Interviewer: The target is 7-carboxy-7-deazaguanine synthase (QueE) from Hyperthermus butylicus.

Target sequence: MSRSARRKTSALNTVLRVVEVFASIQGEGPFTGTYSVFVRLAGCNLRCPFCDTRYAWSLEAGKPLGVEELVEEIARYEPSLVVITGGEPLLQRHPLNSLVEGLESLGLRVQLETNGILPAPARDEQLWRVYHVVSPKDVPVRVPGAKLHPSWVDYARATGRAWFKFLVANEQHVREVAEYVAKLGIPRSRVYIMPLTPEKLDMKELLELHSRIASLAVKWRLNFSPRLHLLVQLP

Starting minibinder: SEFLRLAKIYQRAAERALRKGDYEKAVYYLYLVAELALEKGDLELAIEYLEKAAEIAQRANLRELEARVYEWLARVYEALGDKEKAEEYRRKAEEIREG

Predicted complex (target, then binder):
Amino acid sequence: MSRSARRKTSALNTVLRVVEVFASIQGEGPFTGTYSVFVRLAGCNLRCPFCDTRYAWSLEAGKPLGVEELVEEIARYEPSLVVITGGEPLLQRHPLNSLVEGLESLGLRVQLETNGILPAPARDEQLWRVYHVVSPKDVPVRVPGAKLHPSWVDYARATGRAWFKFLVANEQHVREVAEYVAKLGIPRSRVYIMPLTPEKLDMKELLELHSRIASLAVKWRLNFSPRLHLLVQLP
Amino acid sequence: SEFLRLAKIYQRAAERALRKGDYEKAVYYLYLVAELALEKGDLELAIEYLEKAAEIAQRANLRELEARVYEWLARVYEALGDKEKAEEYRRKAEEIREG
């Protein structure tokens, strides 16, 4: 097989298994309210009991899409932000770096959502240049096997392009988050607490949960993340 | 009160999960209700929800969740001064962790 043919065969890593692509608003974290296109990648390395996107857990849930085709589809939405989520997007790391390259060549701004188990981007990766919202699942929600990779703290410090978002249900959880981030040296300005939100809550329940967790964010001097898309009934 | 409203949110979520046969989610939400009860200092209510969670976890063969629930029951019964129950649940958790 020629060198050109080997490169084309290796370029098969430019295919992503994609569950869905859709326009909405970013409802969570530091970019809340931004007109966004979401790209949900298939596959996850966790099985969180509270996951609301269980349909993305298996790689078989995703359709294979070429990276060039996906870039063109995303661009047609004219997004202010491209949010790459999943499952766990870093399970498809190699073709994901190709997607980021294509999006950046069009001047599109990219944010990755990750559970932080796999390592942060290396300096020579396209993912190094994008924004990351890291959602650890070891503390306080204690999902087995969910240990945050320590490179994410180093990456956040080196680049200023990562934030840490924690699901919480009560004040004890918030205390645990505060202790955890202090131990890791993560500044409060980079930390968000977000309501652990069961499926199918009515609006009154949603507002009550948001109000409680927002009050705790103020009390503990942490940033609050809503689930704004739920409040305004967007996907 | 705020506590009661939050507890009802997770309690109803557990009930919905049970009706759908999602026992892992149901146990997890009952565990969260118990944490809210403990935060308020209502040890008796915490035990009620933890014992319900333990029963479901046991019947559904959710080994890790069952052990976690037993560990909490041991702590709560010890706080109540019931050392016999506390040791019983401690042994149950150890049996799962070792087996």

Designer: All structures and effects on binding here are computational predictions, not measurements.

Interviewer: The first trial mutates the binder with Glu71→Asp/Trp72→Leu. What happens?

Designer: Predicted affinity is about the same, so the starting design remains the baseline. Both positions lie in helix 4, and neither contacts the target steadily before or after.

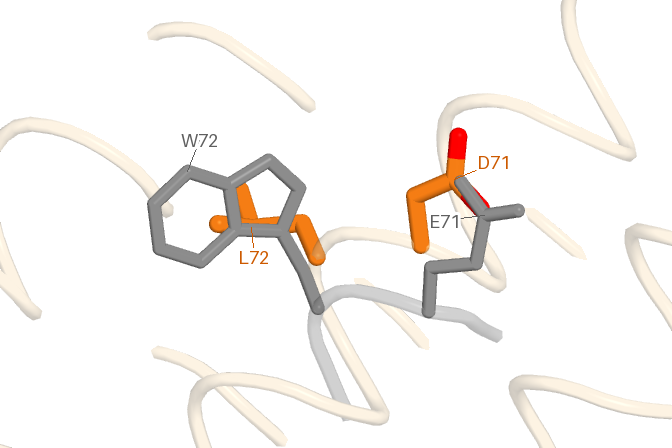
Glu71→Asp/Trp72→Leu, with old side chains gray and new ones orange; target residues, blue when shown, are too distant to appear. Each close-up shows one of several predicted models, with close polar atoms joined by dashes; some don't hold up in repeat predictions, and the text doesn't count them.

Interviewer: What about Lys25→Gln, in helix 2?

Designer: It performs similarly in silico and is not kept. Lysine forms a salt bridge with target Glu199 but sits near the positive target Arg54. Glutamine gives up both attraction and repulsion and hydrogen-bonds to the backbone of target Pro49, plausibly an even trade.

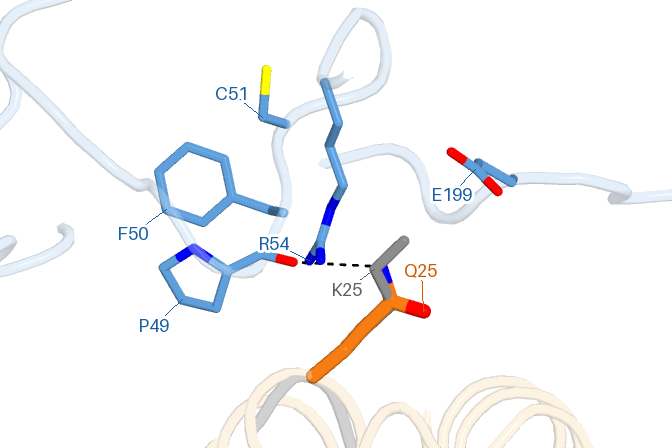
Lys25→Gln, with target Pro49, Phe50, Cys51, Arg54 and Glu199.

Interviewer: And Lys20→Arg/Trp72→Leu?

Designer: The pair is predicted to bind slightly better and becomes the baseline. In helix 1, Lys20 sits near the like-charged target Lys200, whereas arginine forms a salt bridge with target Glu199. That may help, though its effect cannot be separated from that of Leu72, which has no steady contact.

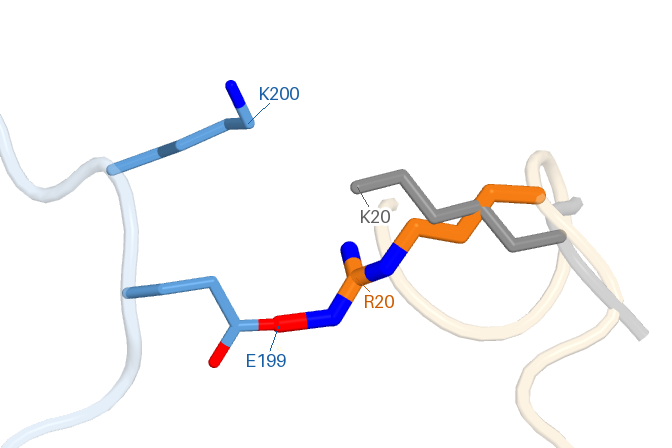
Lys20→Arg, with target Glu199 and Lys200.

Interviewer: How does Arg20→Tyr/Asp22→Gln fare?

Designer: It is predicted to bind far worse and is discarded. Arg20 pairs with target Glu199, and the loop residue Asp22 with target Arg54. Neutral replacements cannot form those salt bridges, which may explain the drop, but the binder's placement becomes too uncertain to describe new contacts.

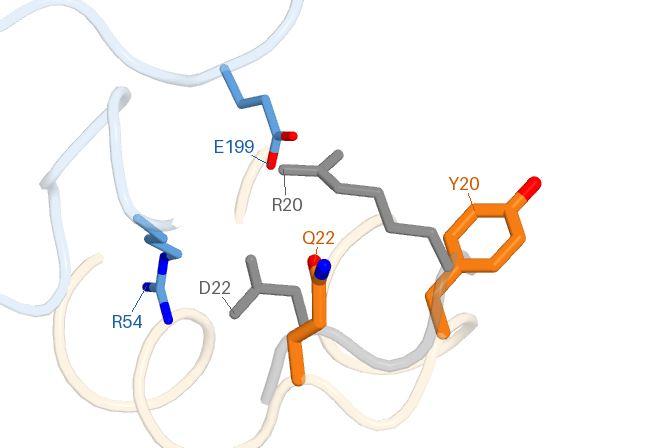
Arg20→Tyr/Asp22→Gln, with target Arg54 and Glu199.

Interviewer: What does Arg20→Lys/Ala67→Glu do?

Designer: Predicted affinity hardly moves, and the baseline stands. Lysine loses the bridge to target Glu199 and only grazes target Lys200, while position 67 in helix 4 makes no steady contact either way. That bridge alone seems dispensable.

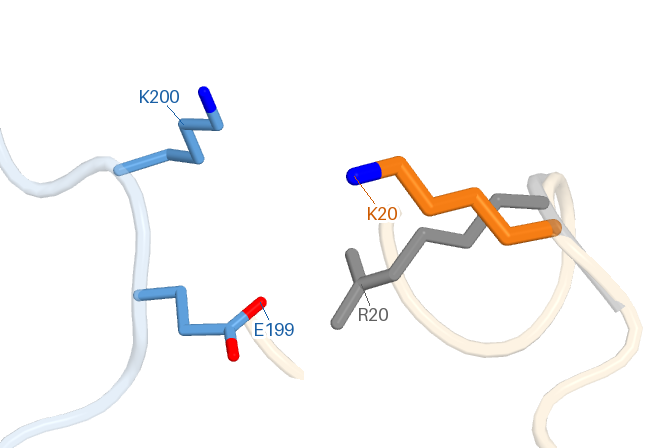
Arg20→Lys, with target Glu199 and Lys200.

Interviewer: And Arg20→Lys/Glu71→Gln?

Designer: It is predicted to bind about equally well, so nothing is carried forward. Lys20 exchanges the bridge to target Glu199 for a place near target Lys200, and position 71 stays off the interface. Even this like-charge neighbor appears tolerable.

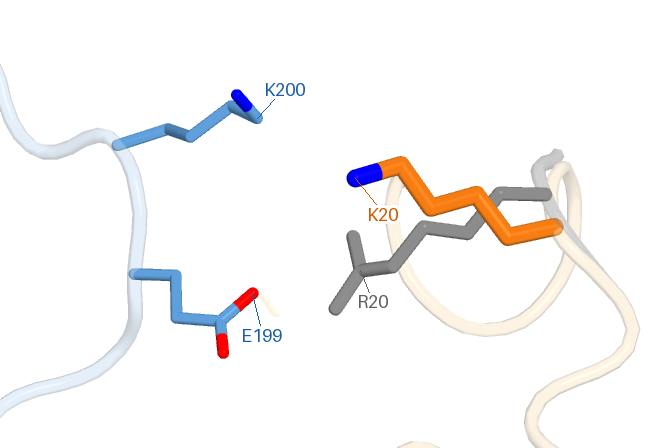
Arg20→Lys, shown beside target Glu199 and Lys200.

Interviewer: What comes of Arg20→Lys/Glu78→Arg?

Designer: Predicted affinity increases slightly, making this the baseline. Here lysine keeps the bridge to target Glu199, and binder Glu39 regains one with target Arg212. Position 78, in helix 4, has no steady contact with either charge, so the mutated residues' own contacts do not explain the gain.

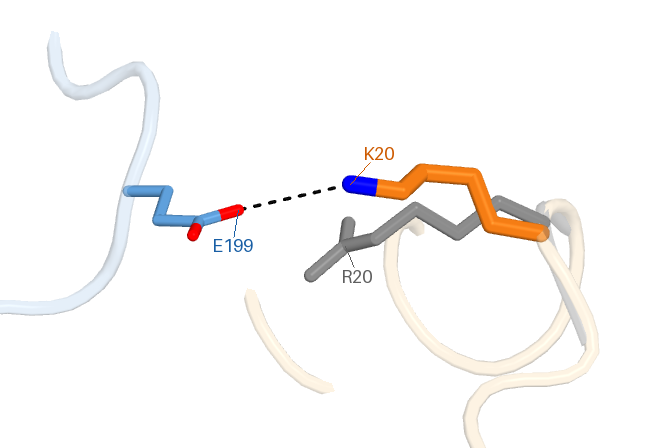
Arg20→Lys, with target Glu199.

Interviewer: How about Arg75→Lys/Arg78→Glu?

Designer: Expected affinity is essentially unchanged, and the baseline holds. Neither helix 4 position engages the target steadily, before or after. Restoring Glu78 carries no clear cost here, which argues against Arg78 being essential.

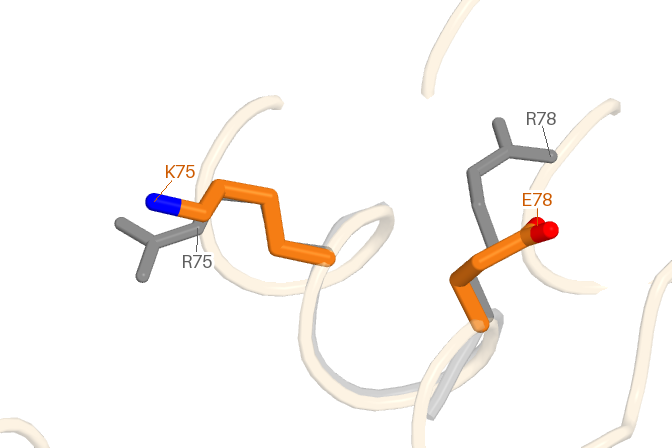
Arg75→Lys/Arg78→Glu, with no target residue close enough to draw.

Interviewer: And Arg75→Leu/Arg78→Glu?

Designer: This underperforms in silico and is dropped. Both positions still lack steady contacts, but binder Leu6 loses its packing against target Leu209 and Arg212. Only position 75 differs from the previous trial, which points to the leucine. A hydrophobic side chain may suit that site poorly and affect the interface indirectly.

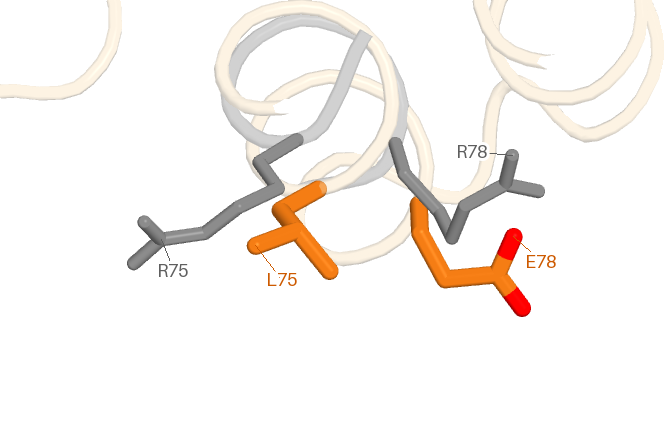
Arg75→Leu/Arg78→Glu, with no target residue within drawing range.

Interviewer: What about Arg75→Glu/Arg78→Glu?

Designer: Predicted binding is level with the baseline, which stays. Again, neither position makes a steady contact. With arginine, lysine and glutamate all tolerated at 75, polarity seems to matter more there than the sign of the charge.

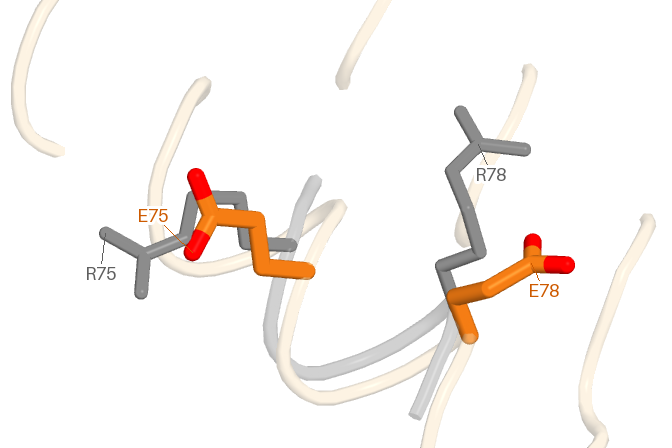
Arg75→Glu/Arg78→Glu, with target residues too distant to show.

Interviewer: What happens with Leu32→Ile/Arg78→Glu?

Designer: It is expected to enhance affinity slightly and becomes the baseline. In helix 2, isoleucine rests against target Ala169 and Leu196 just as leucine does, and binder Ile9 gains packing against target Glu208. Different branching might adjust the fit on this hydrophobic patch, but the two mutations come together.

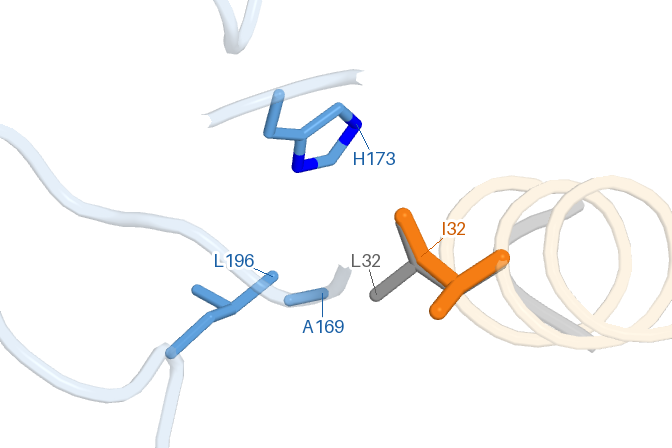
Leu32→Ile, with target Ala169, His173 and Leu196.

Interviewer: And Phe3→Tyr/Ile32→Leu?

Designer: Predicted affinity decreases, so the baseline is retained. Neither aromatic ring at position 3, in helix 1, touches the target steadily, and Leu32 keeps the same partners. Elsewhere, binder Arg5 and Ile9 lose packing against target Glu208, and binder Tyr10 against target Leu209. Helix 1 may sit less snugly, though neither mutation can be singled out.

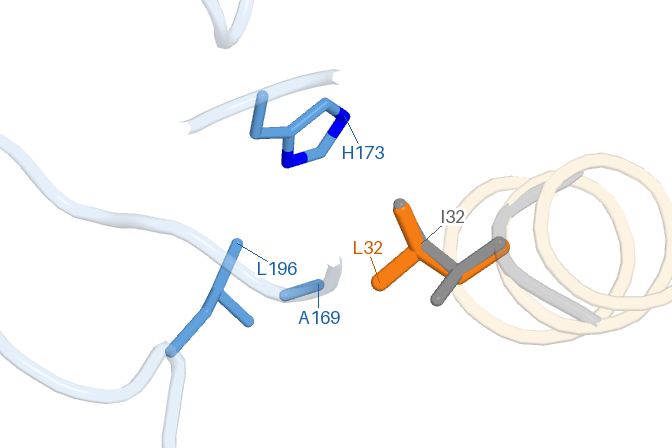
Ile32→Leu, with target Ala169, His173 and Leu196.

Interviewer: How does Glu2→Asp/Ile32→Leu compare?

Designer: It is predicted to diminish binding and is set aside. The shorter Asp2 in helix 1 keeps its packing and salt bridge with target Arg212, and Leu32 keeps its partners, but helix 1 again loses contacts with target Glu208 and Leu209. This trial and the preceding one share Leu32, suggesting that isoleucine fits this background better without proving it.

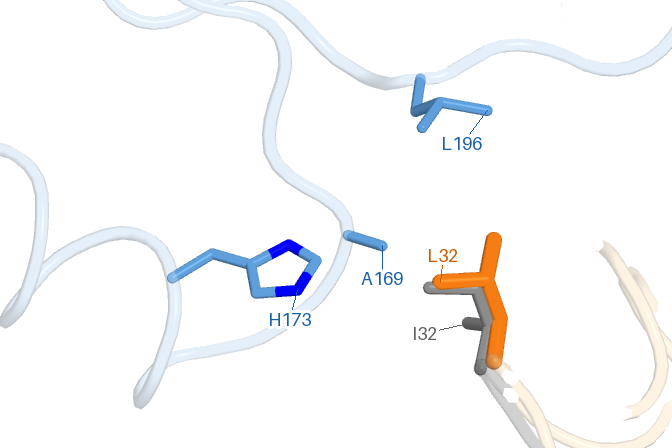
Ile32→Leu, shown beside target Ala169, His173 and Leu196.

Interviewer: What about Glu24→Asp/Ile32→Leu/Arg68→Leu/Glu71→Asp?

Designer: This is predicted to bind better, and all four mutations enter the baseline. In helix 2, Asp24 still lies against target Pro49 and gains a salt bridge with target Arg54, while binder Asp22 loses its own. In helix 4, Arg68 hydrogen-bonds to the backbone of target Val141 but presses against the like-charged target Arg142. Leucine gives up the hydrogen bond and keeps the packing without the repulsion, and binder Glu35 now pairs with that arginine.

Leu32 keeps its partners, and Asp71 has no steady contact. Better charge matching is a plausible explanation, though no single mutation can take the credit.

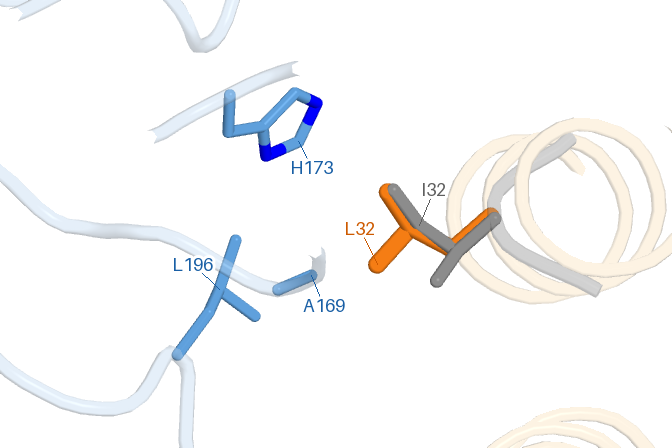
Ile32→Leu, with target residues Ala169, His173 and Leu196 drawn.

Interviewer: What does Tyr10→Leu/Tyr28→Ser do?

Designer: Predicted affinity decreases sharply, and the pair is rejected. In helix 1, Tyr10 lies against target Ala169 and Pro198 and hydrogen-bonds to the backbone of target Leu196. In helix 2, Tyr28 covers target Pro49 and Phe50 and bonds to the backbone of target Val141. Leucine lacks the hydroxyl and serine the bulk and reach, so at least one anchor is probably lost. No reliable bound arrangement emerges to show new contacts.

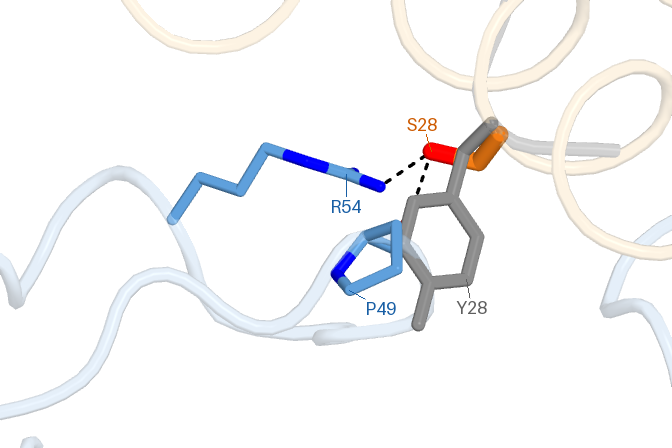
Tyr28→Ser, with the old binder overlaid on the new pose and target Pro49 and Arg54 drawn.

Interviewer: And Lys20→Arg by itself?

Designer: It makes no appreciable difference in silico, so lysine stays. Lys20 forms a salt bridge with target Glu199, whereas arginine only brushes it. Binder Lys25 and Tyr29 gain contacts with that glutamate, perhaps compensating.

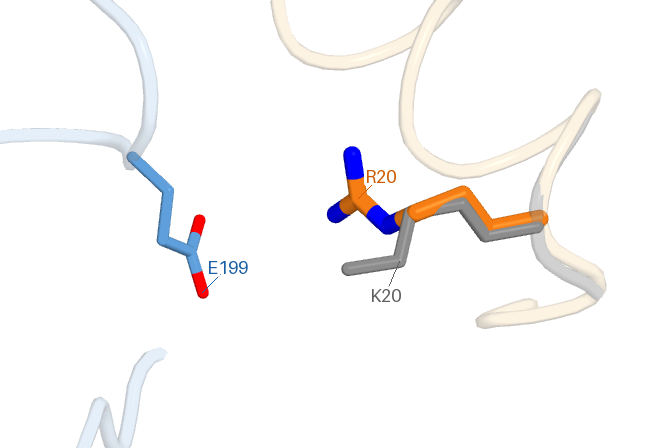
Lys20→Arg, with target Glu199.

Interviewer: Which design is best overall?

Designer: The one carrying Glu24→Asp/Arg68→Leu/Glu71→Asp/Trp72→Leu, which is predicted to bind far better than the start.

Final sequence: SEFLRLAKIYQRAAERALRKGDYDKAVYYLYLVAELALEKGDLELAIEYLEKAAEIAQRANLRELEALVYDLLARVYEALGDKEKAEEYRRKAEEIREG

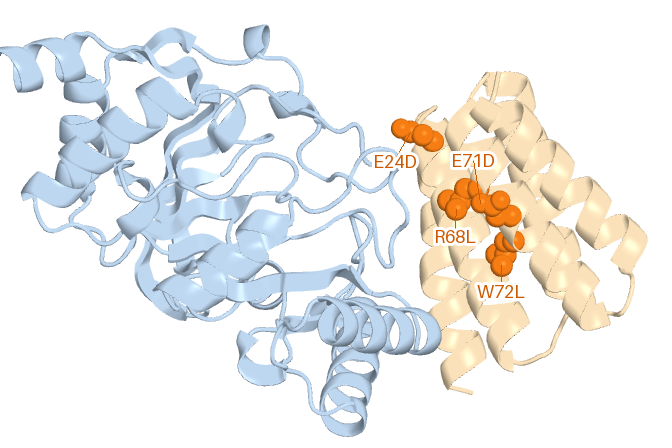
The whole final complex, with the target pale blue, the binder pale orange and side chains that differ from the start as orange spheres.

Interviewer: What does this target want from a binder?

Designer: The predictions favor a hydrophobic center bordered by matched charges. Binder tyrosines at 10 and 28 combine ring packing with backbone hydrogen bonds, and leucine or isoleucine at 32 covers target Ala169 and Leu196. Binder Leu6, Ile9, Ala13 and Tyr29 add packing around target Leu209, Leu201 and Pro198, though no trial varies them.

Around that center, the favored design sets acidic residues at 2 and 39 against target Arg212, at 24 against target Arg54, and at 35 against target Arg142, with an uncharged leucine at 68 alongside. Binder Arg5 and Arg12 meet target Glu208 and Glu205, and either lysine or arginine serves at 20, near target Glu199.

The predictions argue against replacing both tyrosines with smaller residues, removing the charges at 20 and 22 together, or placing leucine at 75.